How does a small helical protein grip a surface where greasy side chains lie among charges and exposed backbone groups? It has to cover the hydrocarbon while finding partners for the polar groups it takes out of water. That is the problem posed by this site, formed from helices, strands and loops of a polymerase beta nucleotidyltransferase domain-containing protein from Euryarchaeota.

The target sequence is: MDYRGVAAEFKEEILRDLGSEIEAIILYGSVARGEENRESDIDIFVLVKNKRGEIYDRISRIRTRTDLKHSTLISLFVVDEKEFKEYMKLGSPFLTKVLREGVLLYGNEEFRKICKSIA

The starting design, a 67-residue minibinder with two helices joined by a loop, is: MSEAEVAREIERFQRWLFDQLRRIEGSELAGAPDYEALRREILREIARRRRPVRRILRAYRRQRARQ

Folding the sequences together gives this model.
């Protein structure tokens, strides 16, 4: 299974377990650009409604399970709506690049509204 | 190494990695005069620490394949 396939499987696992909490899942970095090699991480950005409770830990367990299954390293970057809006308001170069160059694996209505309000 | 031990090494590395990426972003947003030097050093350390984690994963996969 190629790295994009691993990313798609990870996305499906997250949505199955946590779908109501997830607003966006974006593949970025070398895999999104088609420039990966055997040493590349799979870079994943996840936007959640809020980080209350065990949300990060649950996503992280799915990431670890996926990594063990496929011998990959998923580099996970998780923020909630409040953090995302704050970073974008400050002009985050990182998140701007993720949004511009990343492959959107999943996005809901709230994500689309947030992106319109920033633009 | 057991599956649980491998999982702990992955999780330990990934938590540390997340903190480092946040440090790089924070330094850039703050306009720190030493930002480029900090970024280079952190990226170098990330690469250095990733290699043993990959070796652990590869060894674990080989172990599984023999069983």
């Amino acid at each position: 299974m190629d790295y994009r396939g691993v990313a798609a499987e990870f996305k499906e696992e997250i949505l199955r377990d946590l779908g109501s909490e997830i607003e966006a899942i974006i593949l970025y970095g070398s895999v999104a650009r088609g420039e990966e090699n055997r040493e590349s991480d799979i870079d994943i950005f996840v936007l959640v409604k809020n980080k209350r409770g065990e949300i990060y830990d649950r996503i992280s367990r799915i990431r670890t399970r996926t990594d063990l299954k496929h011998s990959t390293l998923i580099s996970l970057f998780v923020v909630d709506e409040k953090e995302f809006k704050e970073y974008m308001k400050l002009g985050s170069p990182f998140l701007t690049k993720v949004l511009r160059e990343g492959v959107l694996l999943y996005g809901n209505e709230e994500f689309r509204k947030i992106c319109k309000s920033i633009a | 190494m057991s599956e649980a031990e491998v999982a702990r090494e992955i999780e330990r590395f990934q938590r540390w990695l997340f903190d480092q990426l946040r440090r790089i972003e924070g330094s850039e947003l703050a306009g720190a005069p030493d930002y480029e030097a900090l970024r280079r050093e952190i990226l170098r350390e990330i690469a250095r620490r990733r290699r043993p984690v990959r070796r652990i994963l590869r060894a674990y996969r080989r172990q599984r394949a023999r069983q």

However plausible they seem, all structures and binding effects here are predicted, not measured. Each trial is compared with the parent, meaning the best design so far. Substitutions are always in the binder, and target residues are labelled as such.

Trial 1. What happens when E3T, E11R and L17F are made together in helix 1?

Result: Predicted affinity decreases sharply, and the starting design stays the parent. There, E3 rests against target L68, E11 hydrogen-bonds to target T64, and L17 grazes target D41 and S75. The variant cannot be placed reliably on the target. Reversing the charge at 11 or adding bulk at 17 could be responsible, but the substitutions cannot be judged separately.

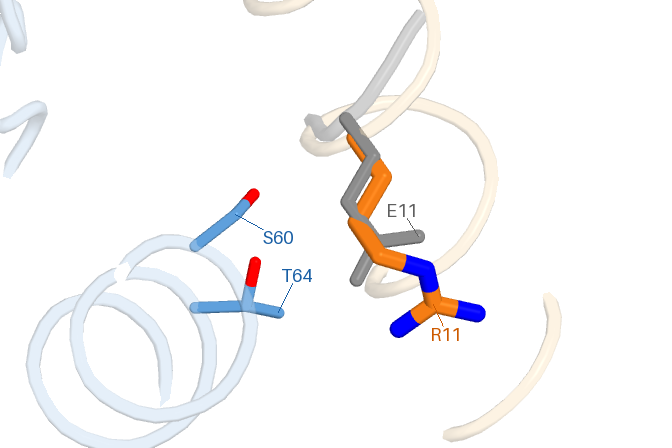
E11R beside target S60 and T64, with the old side chain in gray, the new one in orange and target residues in blue. These views use one predicted model apiece and draw its polar contacts as dashes; the description keeps to bonds found in a majority of the models.

Trial 2. How do the hydrophobic exchanges V6I and L21I in helix 1 and L57M in helix 2 fare?

Result: The variant underperforms in silico and is set aside. Position 6 still meets target L68, and I21 reaches target F77. M57 keeps contact with target S71 but trades the nonpolar target L73 for the acidic target D67. Meanwhile, binder R22 leaves target F77, and binder R54 loses its salt bridge to target E39. Side-chain shape appears to matter even when hydrophobic character is preserved.

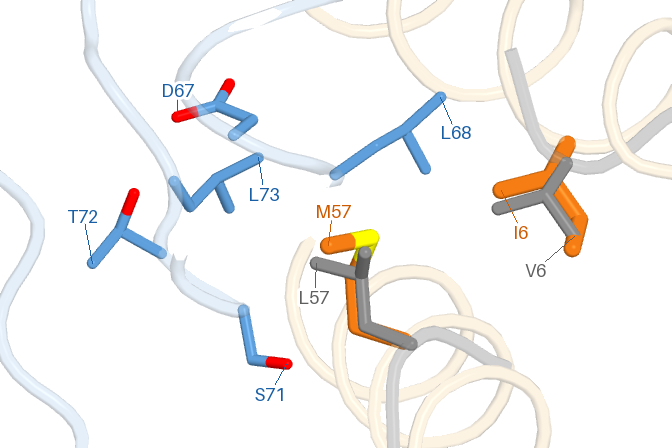
L57M and V6I with target D67, L68, S71 and L73.

Trial 3. What follows from E11K and L17E in helix 1, combined with L29Y in the loop?

Result: There is a large decrease in predicted affinity, so the parent stands. No dependable bound structure emerges. Lysine replaces the glutamate that hydrogen-bonds to target T64, and tyrosine replaces the leucine lying against target L90. L17E would also put an acid near target D41, which suggests repulsion, though any of the three could contribute.

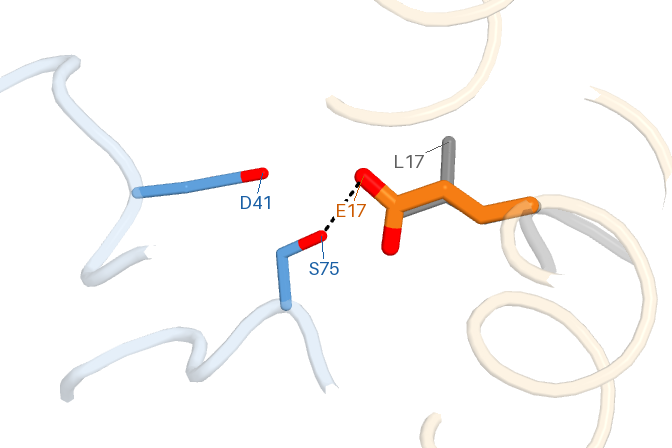
L17E near target D41 and S75.

Trial 4. Does R54K, which keeps a positive charge on helix 2, make a difference?

Result: Predicted affinity decreases, and arginine stays. Lysine preserves the hydrogen bonds to the backbone of target E39 and S40 and the packing against target E39 and L73, but the salt bridges to target E39 and D41 disappear. Arginine's longer reach and broad guanidinium group probably let it engage the backbone and acids of this loop at once.

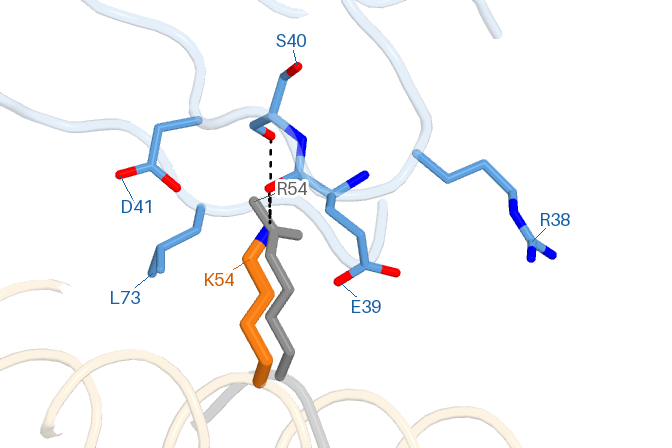
R54K with target E39, S40, D41 and L73.

Trial 5. What is the effect of E3M and R22W in helix 1 together with L57E in helix 2?

Result: This combination heavily underperforms in silico and is dropped. Its placement on the target is uncertain, so only the old contacts offer clues. Tryptophan cannot reproduce the salt bridge from R22 to target E83, and glutamate brings a charge to where L57 lies against target S71 and L73. Either could be costly, and a role for E3M, beside target L68, is not excluded.

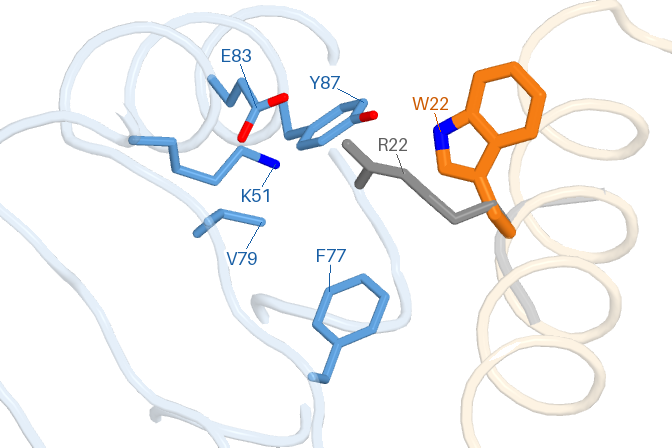
R22W overlaid on the parent's pose, with target K51, F77, E83 and Y87.

Trial 6. How does the design respond to L29Q, a polar substitution in the loop?

Result: Predicted affinity decreases, so leucine is retained. Q29 still touches target L90 and also reaches target S92, but an amide is presumably a poorer partner for a leucine side chain. Binder E25 and E28 gain contacts, yet binder R39 approaches the like-charged target K97, and binder R54 loses its hydrogen bond to the backbone of target E39. Added contacts need not add up to a gain.

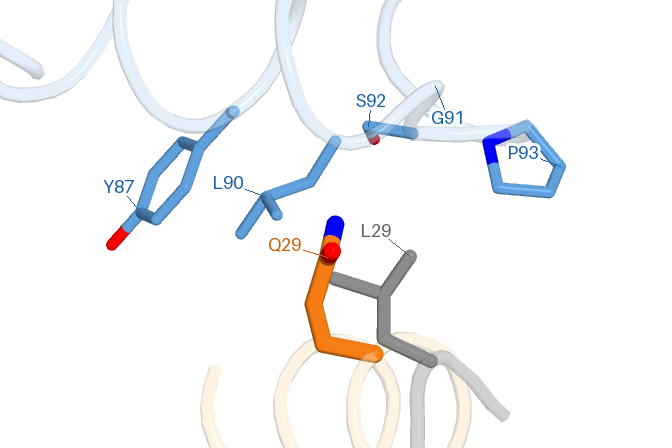
L29Q near target Y87, L90, S92 and P93.

Trial 7. What do F18Q and L21Y in helix 1 and R50K in helix 2 do together?

Result: Predicted affinity increases, and all three substitutions pass into the new parent. Q18 keeps the old contact with target F77, adds target Y56 and hydrogen-bonds to the backbone of target V78. Where L21 only brushes target S75, Y21 lies against target F77 and F94. K50 retains the salt bridge to target D41 and adds a hydrogen bond to target S75. Covering aromatic rings while pairing the strand's polar groups plausibly explains the gain, though this trial cannot apportion credit.

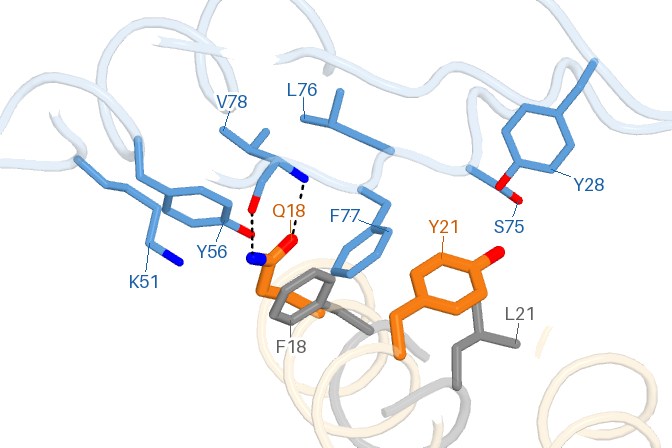
F18Q and L21Y with target Y56, S75, F77 and V78.

Trial 8. What comes of shortening a side chain late in helix 1 with E25S?

Result: The variant outperforms the parent in silico and replaces it. E25 hydrogen-bonds to target S92 but sits among target F77, Y87, F94 and L95, a largely nonpolar setting for a carboxylate. Serine keeps only the contact with target Y87, while binder I24 settles against target F94. Avoiding the cost of stripping water from a charge may outweigh the lost hydrogen bond.

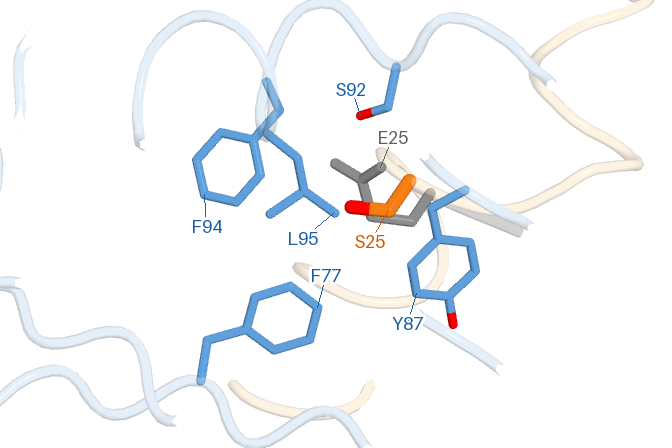
E25S among target F77, Y87, S92, F94 and L95.

Trial 9. Does R61I, toward the end of helix 2, change the picture?

Result: Predicted affinity is essentially unchanged, and the parent is kept. Either side chain rests against target S71, suggesting that this contact does not need a charge. Nearby contacts shuffle, with binder L57 moving from target L73 to target L68 and S71, to no evident net effect.

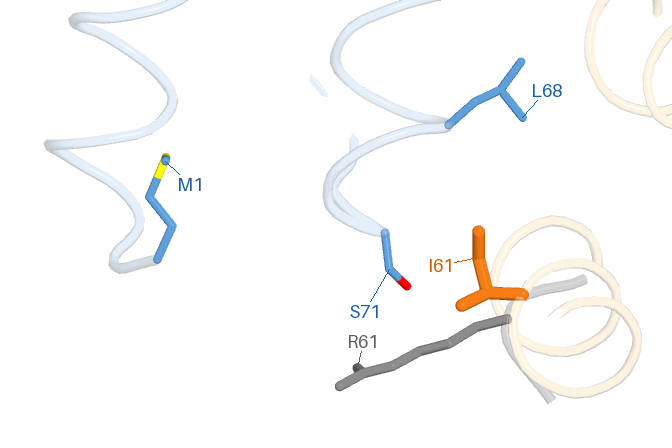
R61I with target M1, L68 and S71.

Trial 10. What if three side chains shrink, through F13L in helix 1 and V53A and Y60N in helix 2?

Result: The variant performs about like the parent in silico and is not adopted. L13 and A53 both still reach target L73, whereas N60 only skims target L68, which tyrosine leans on. Binder I10 and E11 gain packing against target T64, while E11 gives up polar links to target S60 and R63. These positions may be tolerant, or gains and losses may cancel.

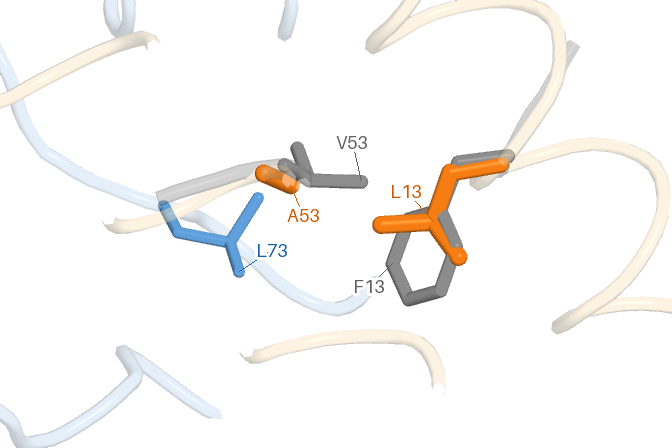
F13L and V53A beside target L73.

Trial 11. How do Q14I and R22P in helix 1 fare alongside R58E in helix 2?

Result: Predicted affinity decreases steeply, leaving the parent in place. The variant has no trustworthy binding pose, and each substitution is suspect. Isoleucine's side chain cannot make the hydrogen bond from Q14 to the backbone of target L76. Proline lacks the backbone NH that a helix relies on, and E58 would bring a negative charge near target E39.

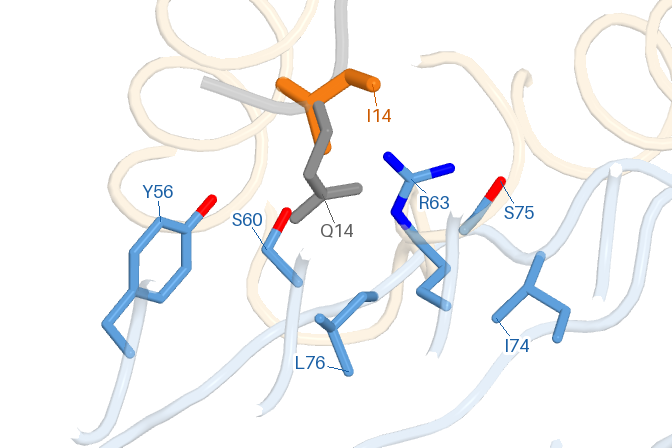
Q14I overlaid on the parent's pose, with target Y56, R63 and L76.

Trial 12. What does the larger hydrophobic side chain of A7L do in helix 1?

Result: It underperforms in silico, so alanine remains. Leucine makes fuller contact with target T64 and L68, which alanine hardly reaches. However, binder E3 loses target L68, and binder E11 loses its hydrogen bond to target S60 and salt bridge to target R63. The extra bulk may unsettle these neighbours, each a helical turn away.

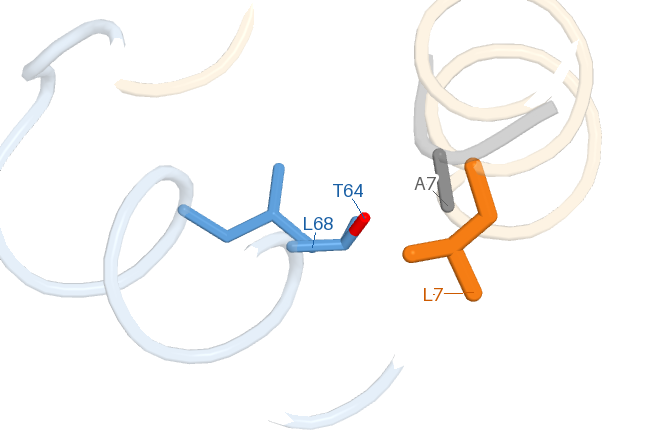
A7L beside target T64 and L68.

Trial 13. What happens with Q14F in helix 1 plus R54D and R58Q in helix 2?

Result: A large decrease in predicted affinity rules this variant out. F14 spreads over target R63, L73, I74 and S75 but lacks glutamine's hydrogen bond to the backbone of target L76. D54 forfeits arginine's salt bridge to target D41 and hydrogen bond to the backbone of target E39, and Q58 makes no lasting contact. An acid facing an acidic loop is a likely liability, consistent with the sensitivity of position 54 in trial 4, but bulk at 14 may also count.

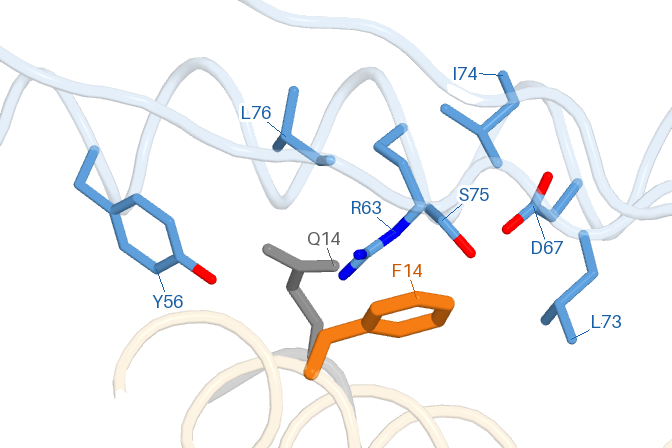
Q14F with target R63, L73, I74, S75 and L76.

Trial 14. How do R15M and I24L in helix 1, with Y60F in helix 2, compare with the parent?

Result: Predicted affinity holds roughly level, and none is carried forward. Each new side chain does much the same job as the old: position 15 grazes target Y56, position 24 meets target F94, and position 60 meets target L68. The salt bridge from binder E11 to target R63 is lost without an apparent net penalty.

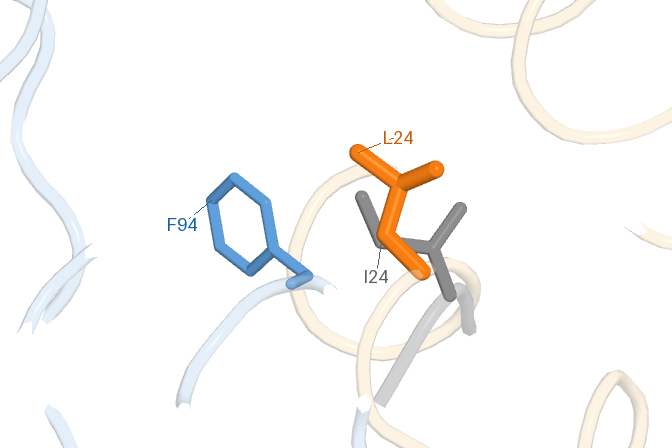
I24L beside target F94.

Trial 15. What is the consequence of Q14G, which removes a side chain from the middle of helix 1?

Result: Predicted affinity increases, making this the new parent. Glutamine's packing against target R63 and L76 is gone, along with its hydrogen bond to the latter's backbone. Instead, the backbone of G14 hydrogen-bonds to target Y56, and binder I10 gains contact with target R63, T64 and L68, although binder V53 leaves target L73. Glycine usually destabilizes a helix, but here it may let helix 1 sit more snugly against the target.

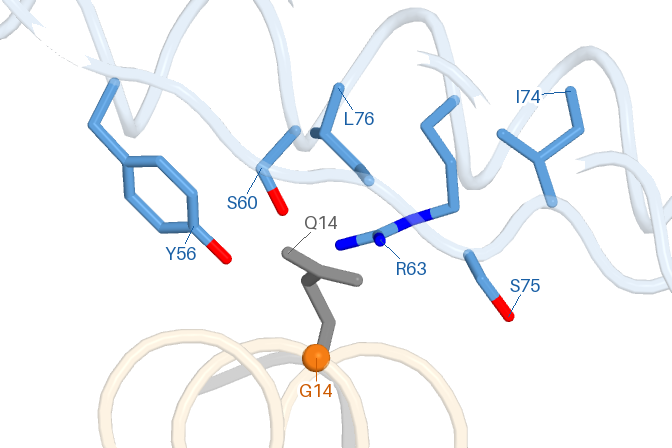
Q14G with target Y56, S60, R63 and L76.

Trial 16. What results from F13L in helix 1 combined with L43F and R61A in helix 2?

Result: The variant outperforms in silico and becomes the parent. F43 reaches target F94, whereas L43 has no consistent partner on the target. L13 keeps contact with target L73, and A61 largely withdraws from target S71. Binder Y21 gains a hydrogen bond to target S75, and binder R54 a salt bridge to target D41. Since earlier trials involving positions 13 and 61 are neutral, the new aromatic contact is an attractive explanation, but L43F is not tested alone.

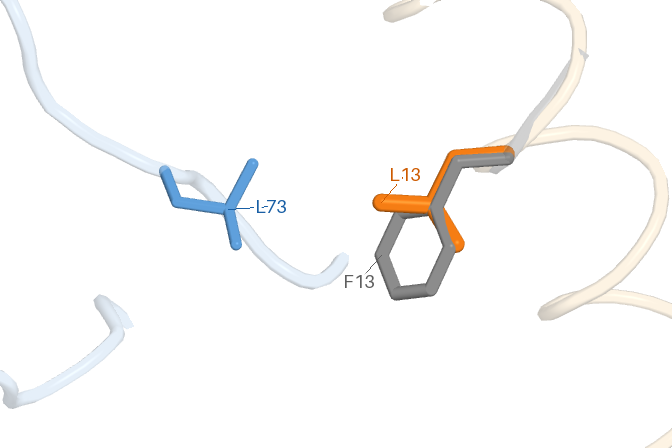
F13L beside target L73.

Trial 17. What does Q18F do by restoring the starting residue at this helix 1 position?

Result: Predicted affinity decreases, and glutamine is kept. Phenylalanine still touches target Y56 but loses target F77 and the hydrogen bond to the backbone of target V78. New packing by binder Y21 and S25 does not make up the difference. This isolates one substitution from trial 7, in a later background, and supports the idea that an amide suits this stretch of strand better than a ring.

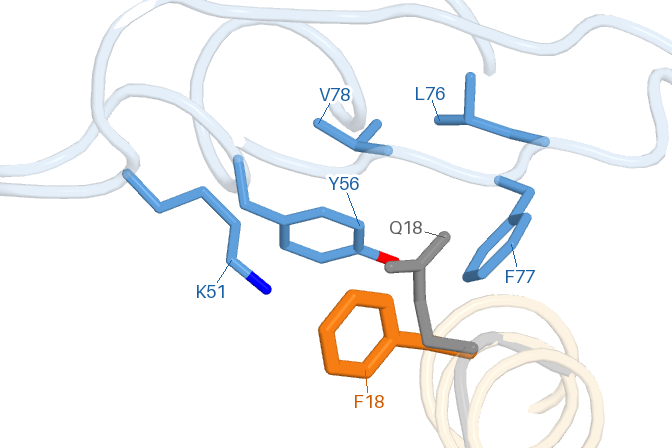
Q18F with target Y56, F77 and V78.

The best design overall comes from trial 16 and far outperforms the starting design in silico, with a confidently modelled interface. It carries F13L, Q14G, F18Q, L21Y, E25S, L43F, R50K and R61A.

Its sequence is: MSEAEVAREIERLGRWLQDQYRRISGSELAGAPDYEALRREIFREIARRKRPVRRILRAYARQRARQ

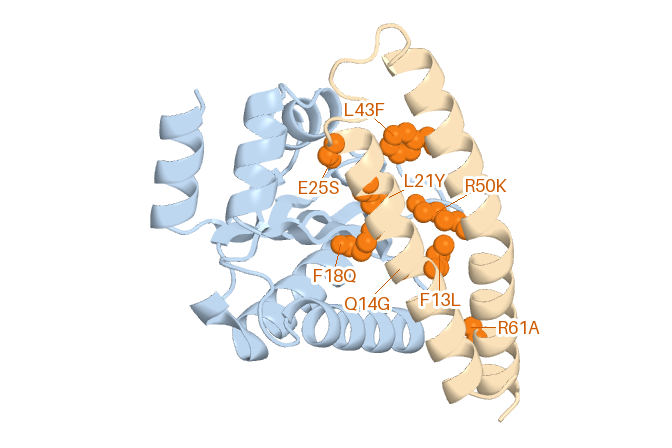
The whole final complex, with the target in pale blue, the binder in pale orange and side chains that differ from the start as orange spheres.

What, then, does this target want from a binder? Around target F77 and F94, the predictions favor aromatic and hydrophobic cover from binder Y21, I24 and F43, with a small, neutral serine at 25. Along the adjoining strand they favor hydrogen-bond partners: glutamine at 18 for the backbone of target V78, and binder Y21 and K50 for target S75. Glycine is preferred at 14, with binder V6 and I10 resting on the helix that bears target L68. The acidic loop containing target E39 and D41 is met by positive side chains at 50, 54 and 58, with arginine preferred over lysine at 54. The evidence is most direct for binder positions 14, 18, 25 and 54, each changed on its own.

The predictions disfavor leucine's bulk at 7, phenylalanine at 18, glutamate at 25 and glutamine at 29. Less certainly, because they appear only in combinations, they also argue against positive charge at 11, large hydrophobic residues at 14, proline or tryptophan at 22, and acids at 17, 54, 57 or 58.